A helical minibinder against a Lactobacillus-family MarR protein

The starting design is a 93-residue minibinder that lays its first and third helices against an HTH marR-type domain-containing protein from Lentilactobacillus.

Target sequence: MKNDQLGPLIKAVNTLFERELDNQLSAANDVPYLTGTQARLLGYLLTHEDTVVYQRDLENIFYLSRPTINGLVKRLRENHFITVLPSPEDKRFKQVQLTQKTREQMQAHQKDFETLFAQIEERMTQGMSQSDVQKFRELLELSVRNLQK

Starting binder sequence: NEVEKLADEFLDKLDEFQRKFQKAIKAGNPEKAQKLMTRQTPRFEAFLKEVAEQNDDESDNKDMVQHAIHDYKQVMRRAQRRYKRLLKKLRNQ

Structure prediction before any mutation:
Amino acid sequence: MKNDQLGPLIKAVNTLFERELDNQLSAANDVPYLTGTQARLLGYLLTHEDTVVYQRDLENIFYLSRPTINGLVKRLRENHFITVLPSPEDKRFKQVQLTQKTREQMQAHQKDFETLFAQIEERMTQGMSQSDVQKFRELLELSVRNLQK
Amino acid sequence: NEVEKLADEFLDKLDEFQRKFQKAIKAGNPEKAQKLMTRQTPRFEAFLKEVAEQNDDESDNKDMVQHAIHDYKQVMRRAQRRYKRLLKKLRNQ
């Protein structure tokens, strides 16, 4: 019996997205063993090295609560994947950067990290027009905001 | 905040598991890998019990707990797959 309720569909898409992410991360033997969330954060930093990434902004980028982001960043720092330091532009804010070792490790598999999410998203949106994808994004963002109230 | 502390401690142990498990897999040591995996179930159950005992309904704390549960399940699924691949590789030697 086909389920036409939105909740089960959202759960199915998330489950399948996470499974594909796990499959690709598990296939790389010489890449650090990372959770999907850790890989998303580190991949984001790798593709945004030309900008200052503030720890506080990660909440909105990843749709995670502040304490979840704080714990994630703390653990990545303690395991030497990232550094956290005062921003040169404003010392009140903490910026997050990849360590040199992590950058080198990820660059050894750069295609896998840089295209990982894009490839999954391309597969997920196959058959959707560019305007449909844009509308899909807008409606998802609205749904997130409604549930955060 | 006690829920935040519990989640952090649990996730720290999960990260420790991942590092040790990776080493066991690379060393071709299925007995060590299996022991590490079996140790995680009681740690997860203790985490869930301790969180439940806090009776904390704050939404950010609930989010942290759900994130920790999600990460645990993902990590253990991946560990099982890597363990099975190791067993298959050793059988073929």

Helix 1 presents D8, L11, D12, D15 and R19 to the target helix carrying K74, R75 and N79. Helix 3 runs from the target's S65, P67 and T68, past its Y33–T37 stretch, to its D22 and S26. All the structures and binding outcomes here are computed predictions, not measurements. Each mutant is built on the best design so far, the reference, and compared with it. Changes always name binder residues.

1. L11->V + D71->S. L11, on helix 1, rests against target R75, and D71, on helix 3, against target T35. Introduced together, these changes are a large setback for predicted binding. The mutant has no reliably modelled pose, so there are no new contacts to read. Shortening a side chain on each helix may remove too much support, but I can't divide the blame.

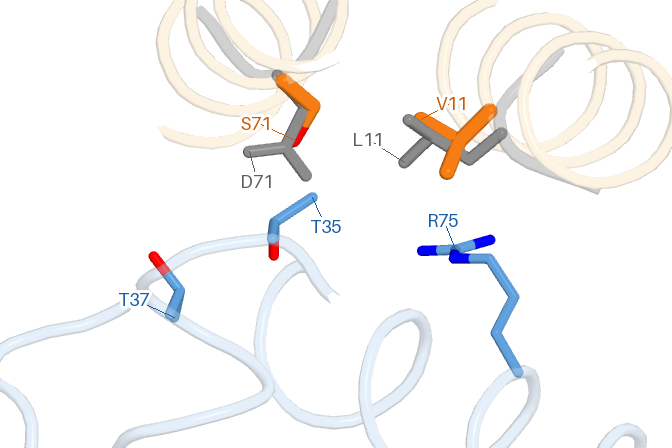
L11->V + D71->S near target T35, T37 and R75, with old side chains in gray, new ones in orange and target residues in blue. These views use one predicted model apiece and draw its polar contacts as dashes; the text goes by what most predictions agree on, which may be fewer bonds.

2. V75->I. V75, on helix 3, hydrogen-bonds to target Y33 through its own backbone. In a word, the prediction is neutral, and valine stays. Isoleucine lies against target T35 and no longer makes the bond to Y33, so the extra methyl group seems to buy only an even trade.

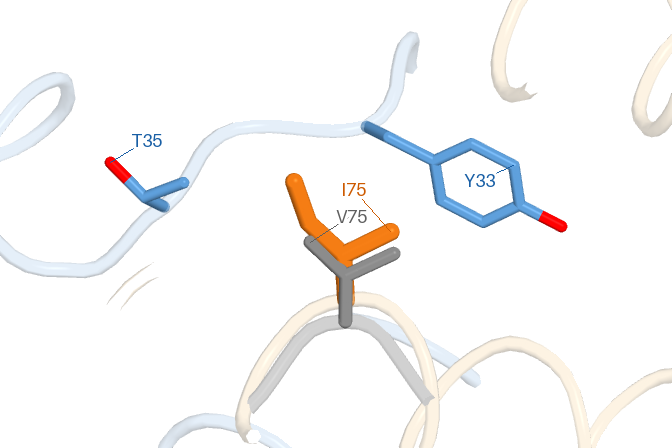
V75->I beside target Y33 and T35.

3. Q18->E. Q18, on helix 1, leans on target Y33. For this mutant, predicted affinity falls, and the change is dropped. Glutamate still touches Y33, and binder R81 gains a salt bridge to target D22, but binder D15 and R85 lose their hydrogen bonds to target N79 and S26. Since the shape hardly changes, I suspect the charge, which is costly to shield from water beside an uncharged loop.

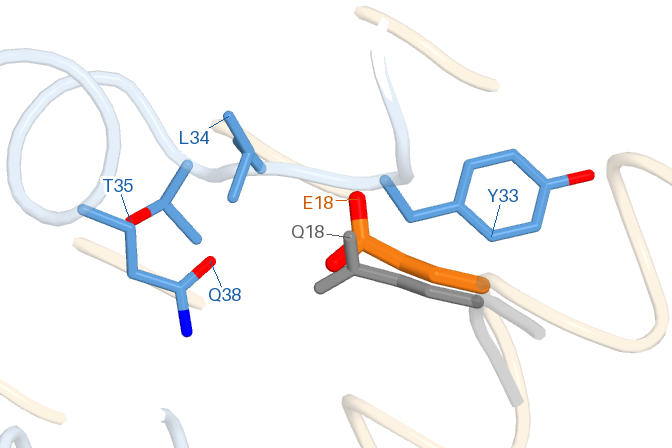
Q18->E with target Y33, L34, T35 and Q38.

4. D63->E. D63, on helix 3, sits against target S65, hydrogen-bonding to its backbone and to the S65 and T68 side chains. Think of this change as a predicted upgrade, which becomes the reference. Glutamate keeps the side-chain bonds but gives up the backbone bond and close packing, while binder R78 loses its salt bridge to target D22. The contacts don't explain the gain, though a longer acid may reach the hydroxyls with less strain.

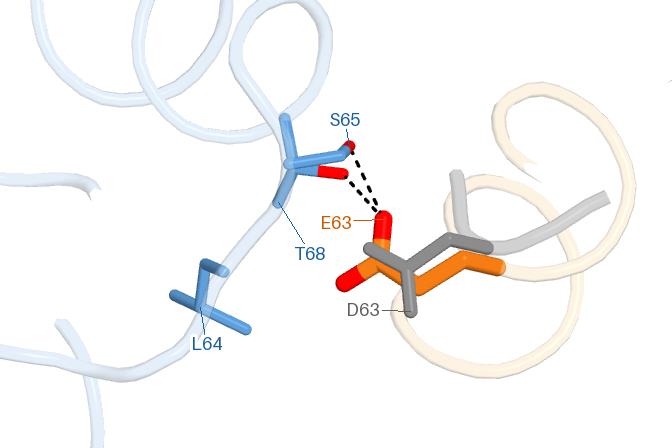
D63->E with target L64, S65 and T68.

5. M64->R. M64, on helix 3, covers target P67 and T68. Put into this binder, arginine is a severe setback for predicted binding, and no dependable pose emerges. Methionine offers a flexible, nonpolar surface to the proline ring, and the likely trouble is forcing a bulky charged group into that spot.

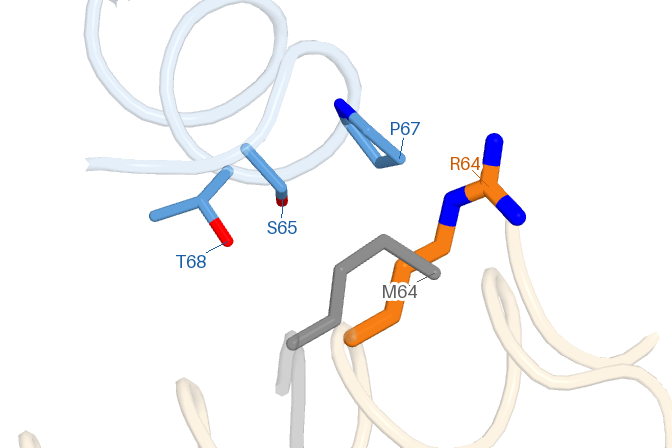
M64->R near target S65, P67 and T68.

6. Q18->H + H67->R. Q18 touches target Y33, while H67, on helix 3, nestles against target T37 and T68. My one-word summary of the prediction is worse, so neither change is kept. H18 adds a hydrogen bond to the Y33 backbone, and R67 bonds to T37 while still touching T68. Elsewhere, binder H70 and R81 lose their bonds to target E18 and N23. The new side chains may shift how the helices sit, but either could be responsible.

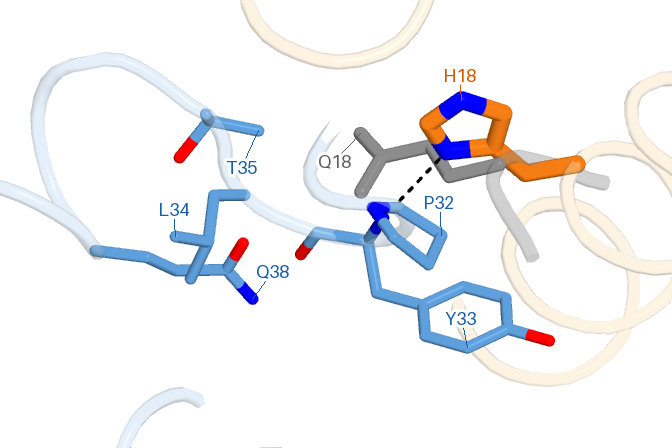
Q18->H beside target P32, Y33, L34, T35 and Q38.

7. D15->G. D15, on helix 1, hydrogen-bonds to target Q38 and N79. Computed affinity drops relative to the reference, and aspartate stays. Glycine makes no lasting contact, and although binder E4 reaches target P67 and binder R78 regains target D22, that does not compensate. Losing a carboxylate well placed to accept bonds from the target's amides probably matters, and glycine may also loosen the helix.

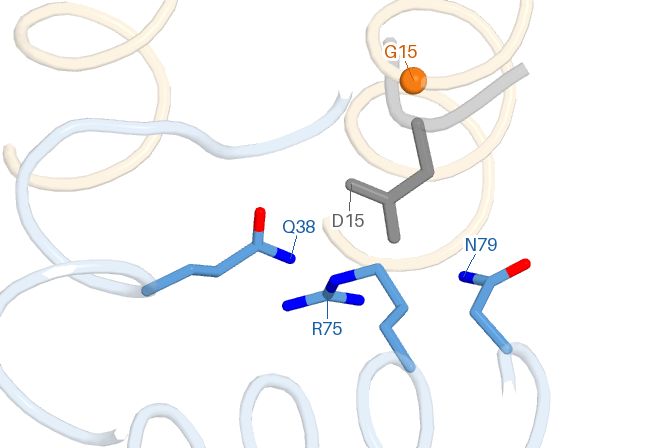
D15->G with target Q38, R75 and N79.

8. E63->D + R82->K. E63 bonds to target S65 and T68, and R82, late in helix 3, only grazes target S26, N29 and Y33. This pair is a predicted downgrade and is set aside. Aspartate recovers its earlier contacts with S65, lysine settles against S26 and Y33, and binder D12 stops packing against target R75. Undoing the favorable change of mutant 4 could be explanation enough, so this says little about lysine.

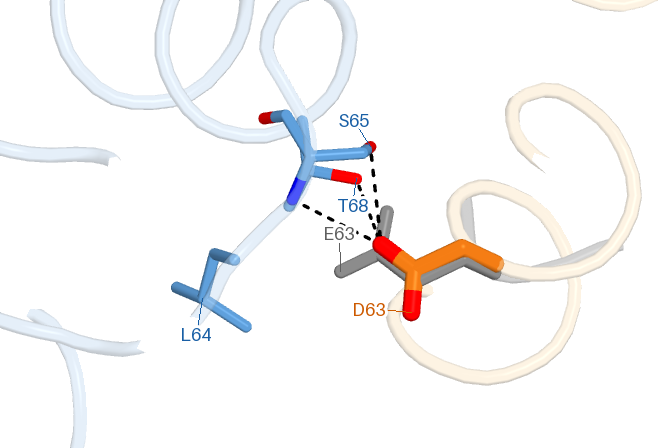
E63->D with target L64, S65 and T68.

9. R78->H. R78, on helix 3, lies along target D22 and L25 and bonds to the L34 backbone. Histidine here is an improvement for predicted binding and is carried forward. It exchanges those contacts for packing against target Y33. On helix 1, binder D12 gains a salt bridge to target R75, D15 packs against the same arginine, and E4 reaches target P67, although binder Q18 and D60 lose some packing. My reading is that a shorter side chain lets the whole binder seat more comfortably.

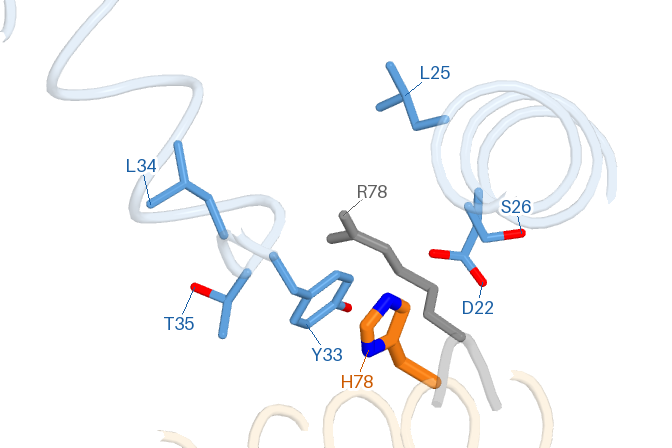
R78->H among target D22, L25, S26, Y33, L34 and T35.

10. D15->L + H70->S. D15 now lies against target R75 and bonds to N79, while H70, on helix 3, just brushes target E18. The prediction, briefly, is much worse, and the reference stands. Leucine touches R75 and N79 but cannot hydrogen-bond through its side chain, serine has no stable partner, and binder D12 loses its salt bridge to R75. Given mutant 7, I suspect the missing aspartate, although position 70 may contribute.

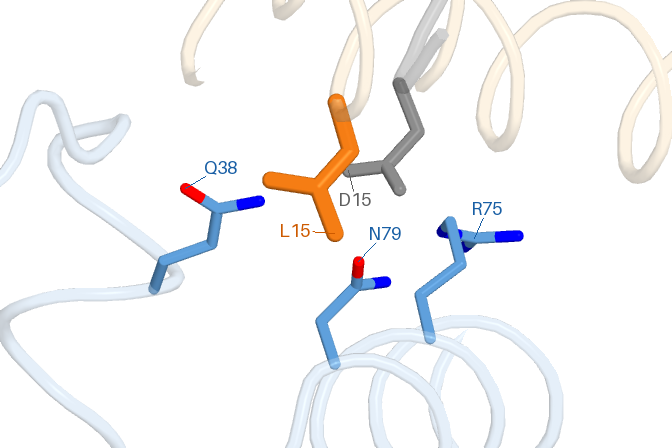
D15->L with target Q38, R75 and N79.

11. L11->A + D15->H. Both original residues contact target R75, and D15 also bonds to N79. Predicted affinity falls steeply, and both changes are discarded. Alanine still touches R75, while histidine rests on N79 without bonding to it. Binder Q18 and Q22 gain contact with target Y33, but binder D12 loses its salt bridge to R75 and binder R19 its bond to N79. Less nonpolar surface and less negative charge beside R75 could both hurt.

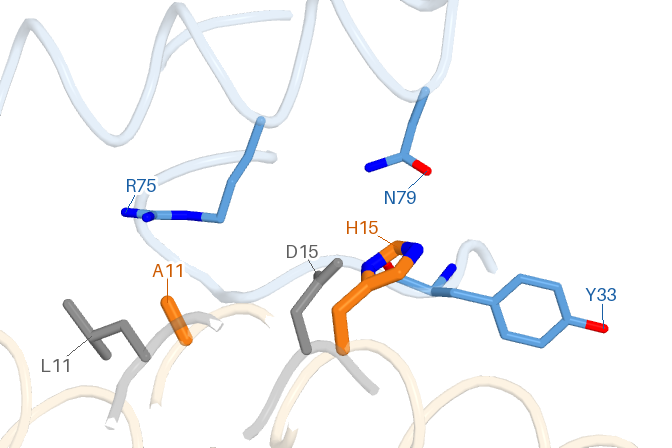
L11->A + D15->H near target Y33, R75 and N79.

12. D71->E + H78->Q. In the reference, D71 makes only glancing contact with target T35, and H78 lies against target Y33. Count this pair as an upgrade to predicted binding, and as the new reference. E71 packs against T35 and hydrogen-bonds to T35 and T37, while Q78 touches target S26 and bonds to the L34 backbone. Binder F21 and Q22 now engage Y33, and binder R19 switches from target N79 to the Y33 backbone. Plausibly the longer acid reaches the threonines better and glutamine frees Y33 for helix 1, but neither change is tested alone.

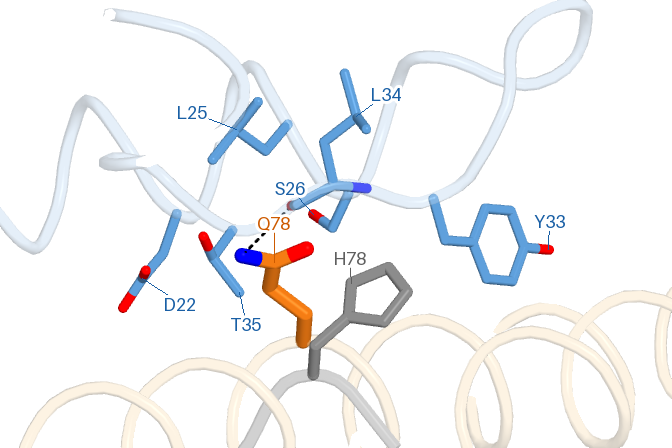
H78->Q among target D22, L25, S26, Y33, L34 and T35.

13. E4->D + Q18->N. E4, early in helix 1, touches target P67, and Q18 now only skims target Y33, L34, T35 and Q38. Together these changes are neutral for predicted binding and are not adopted. D4 keeps the proline contact, and N18 packs against Y33 and bonds to its backbone, while binder R19 leaves that backbone for N79. It looks like a reshuffling of similar interactions, with each side chain keeping its charge.

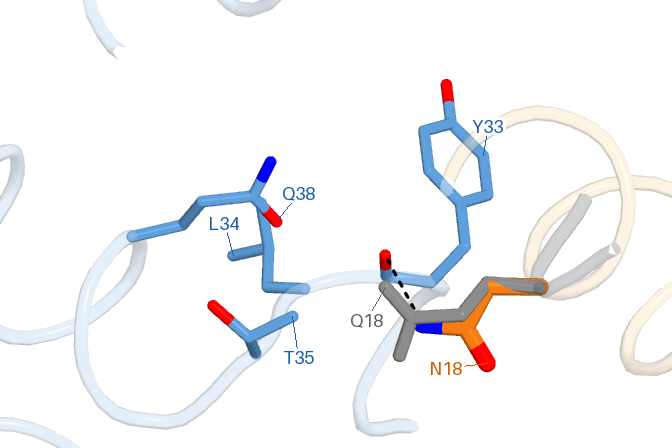
Q18->N with target Y33, L34, T35 and Q38.

14. S59->D. S59, on helix 3, has no persistent contact with the target. Neutral is the word for this prediction, and serine stays. Aspartate finds no partner either, so the position is probably too far from the target for the charge to matter.

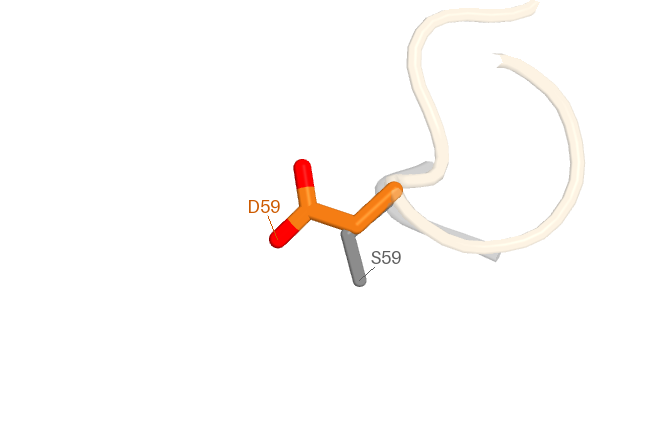
S59->D, with no target residue close enough to draw.

15. R19->Y + R82->Y. R19 bonds to the backbone of target Y33. R82 now bonds to the backbone of target L25, S26 and A28 and packs against S26 and Y33. Modelled affinity declines, so both arginines remain. Y19 has no steady contact, and Y82 packs and bonds at S26 and P32, while binder Q22, Q78 and R81 lose contacts nearby. A tyrosine probably cannot replace a guanidinium group among the carbonyls at the end of this target helix, though position 19 could share the cost.

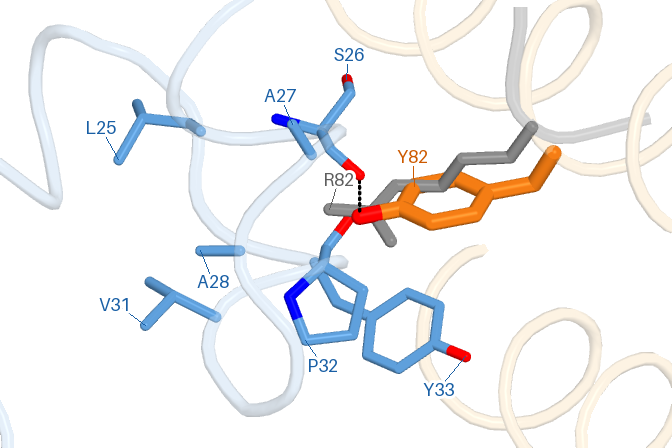
R82->Y with target L25, S26, A28, P32 and Y33.

16. R19->M. Here the arginine that bonds to the backbone of target Y33 is changed alone. Think of it as neutral for predicted binding, leaving the reference in place. Methionine merely grazes target N79, and binder D15 picks up a bond to target Q38. The arginine's bond thus appears dispensable, which points toward position 82 in mutant 15, although tyrosine at 19 could carry a penalty of its own.

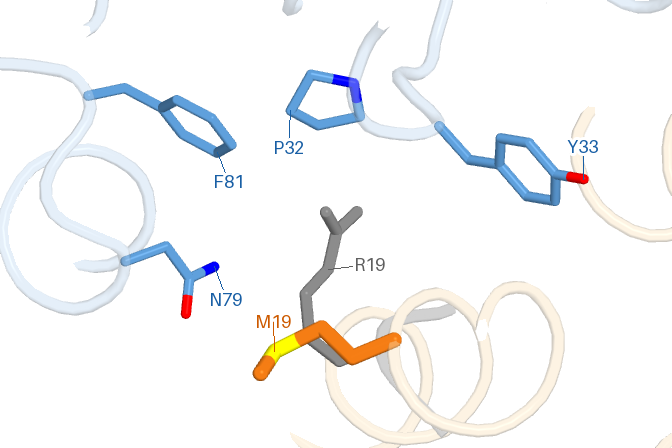
R19->M near target P32, Y33, N79 and F81.

The best design overall is mutant 12, which differs from the start by D63->E + D71->E + R78->Q. Its interface is modelled with confidence, and its predicted binding is far better than that of the starting design.

Final binder sequence: NEVEKLADEFLDKLDEFQRKFQKAIKAGNPEKAQKLMTRQTPRFEAFLKEVAEQNDDESDNKEMVQHAIHEYKQVMRQAQRRYKRLLKKLRNQ

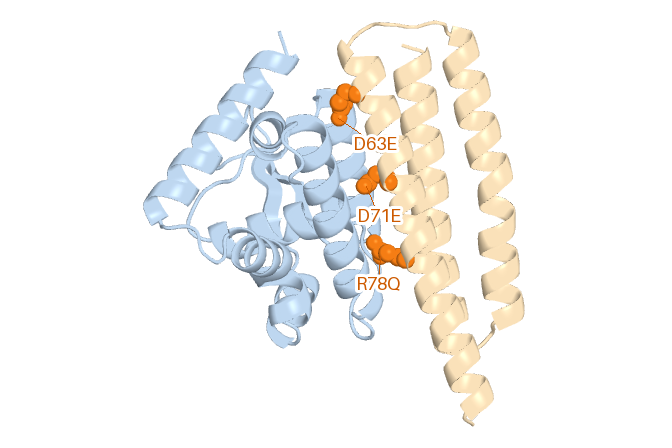
The final complex, with the target in pale blue, the binder in pale orange and the side chains that differ from the start as orange spheres.

On helix 1, the predictions favor an acidic face toward the target's K74 and R75, supplied by binder D8 and D12, with L11 against R75 and D15 bonded to target N79. Every mutant that replaces D15 or shortens L11 fares worse, though only D15->G is tested alone. Position 18 does best with a neutral amide and is a poor place for an acid, while 19 tolerates methionine.

On helix 3, the predictions favor glutamate at 63 for target S65 and T68, and methionine over arginine at 64 against target P67. Position 78 prefers something shorter than arginine, and the best combination pairs glutamine there with glutamate at 71, which reaches target T35 and T37. H67 and R82 are worth keeping, though the evidence comes from paired changes, while the swaps at 59 and 75 make little difference. Above all, the predictions favor preserving D15 and M64 and matching side-chain length to the target's hydroxyl and backbone groups, since an added hydrogen bond or salt bridge often accompanies a worse result.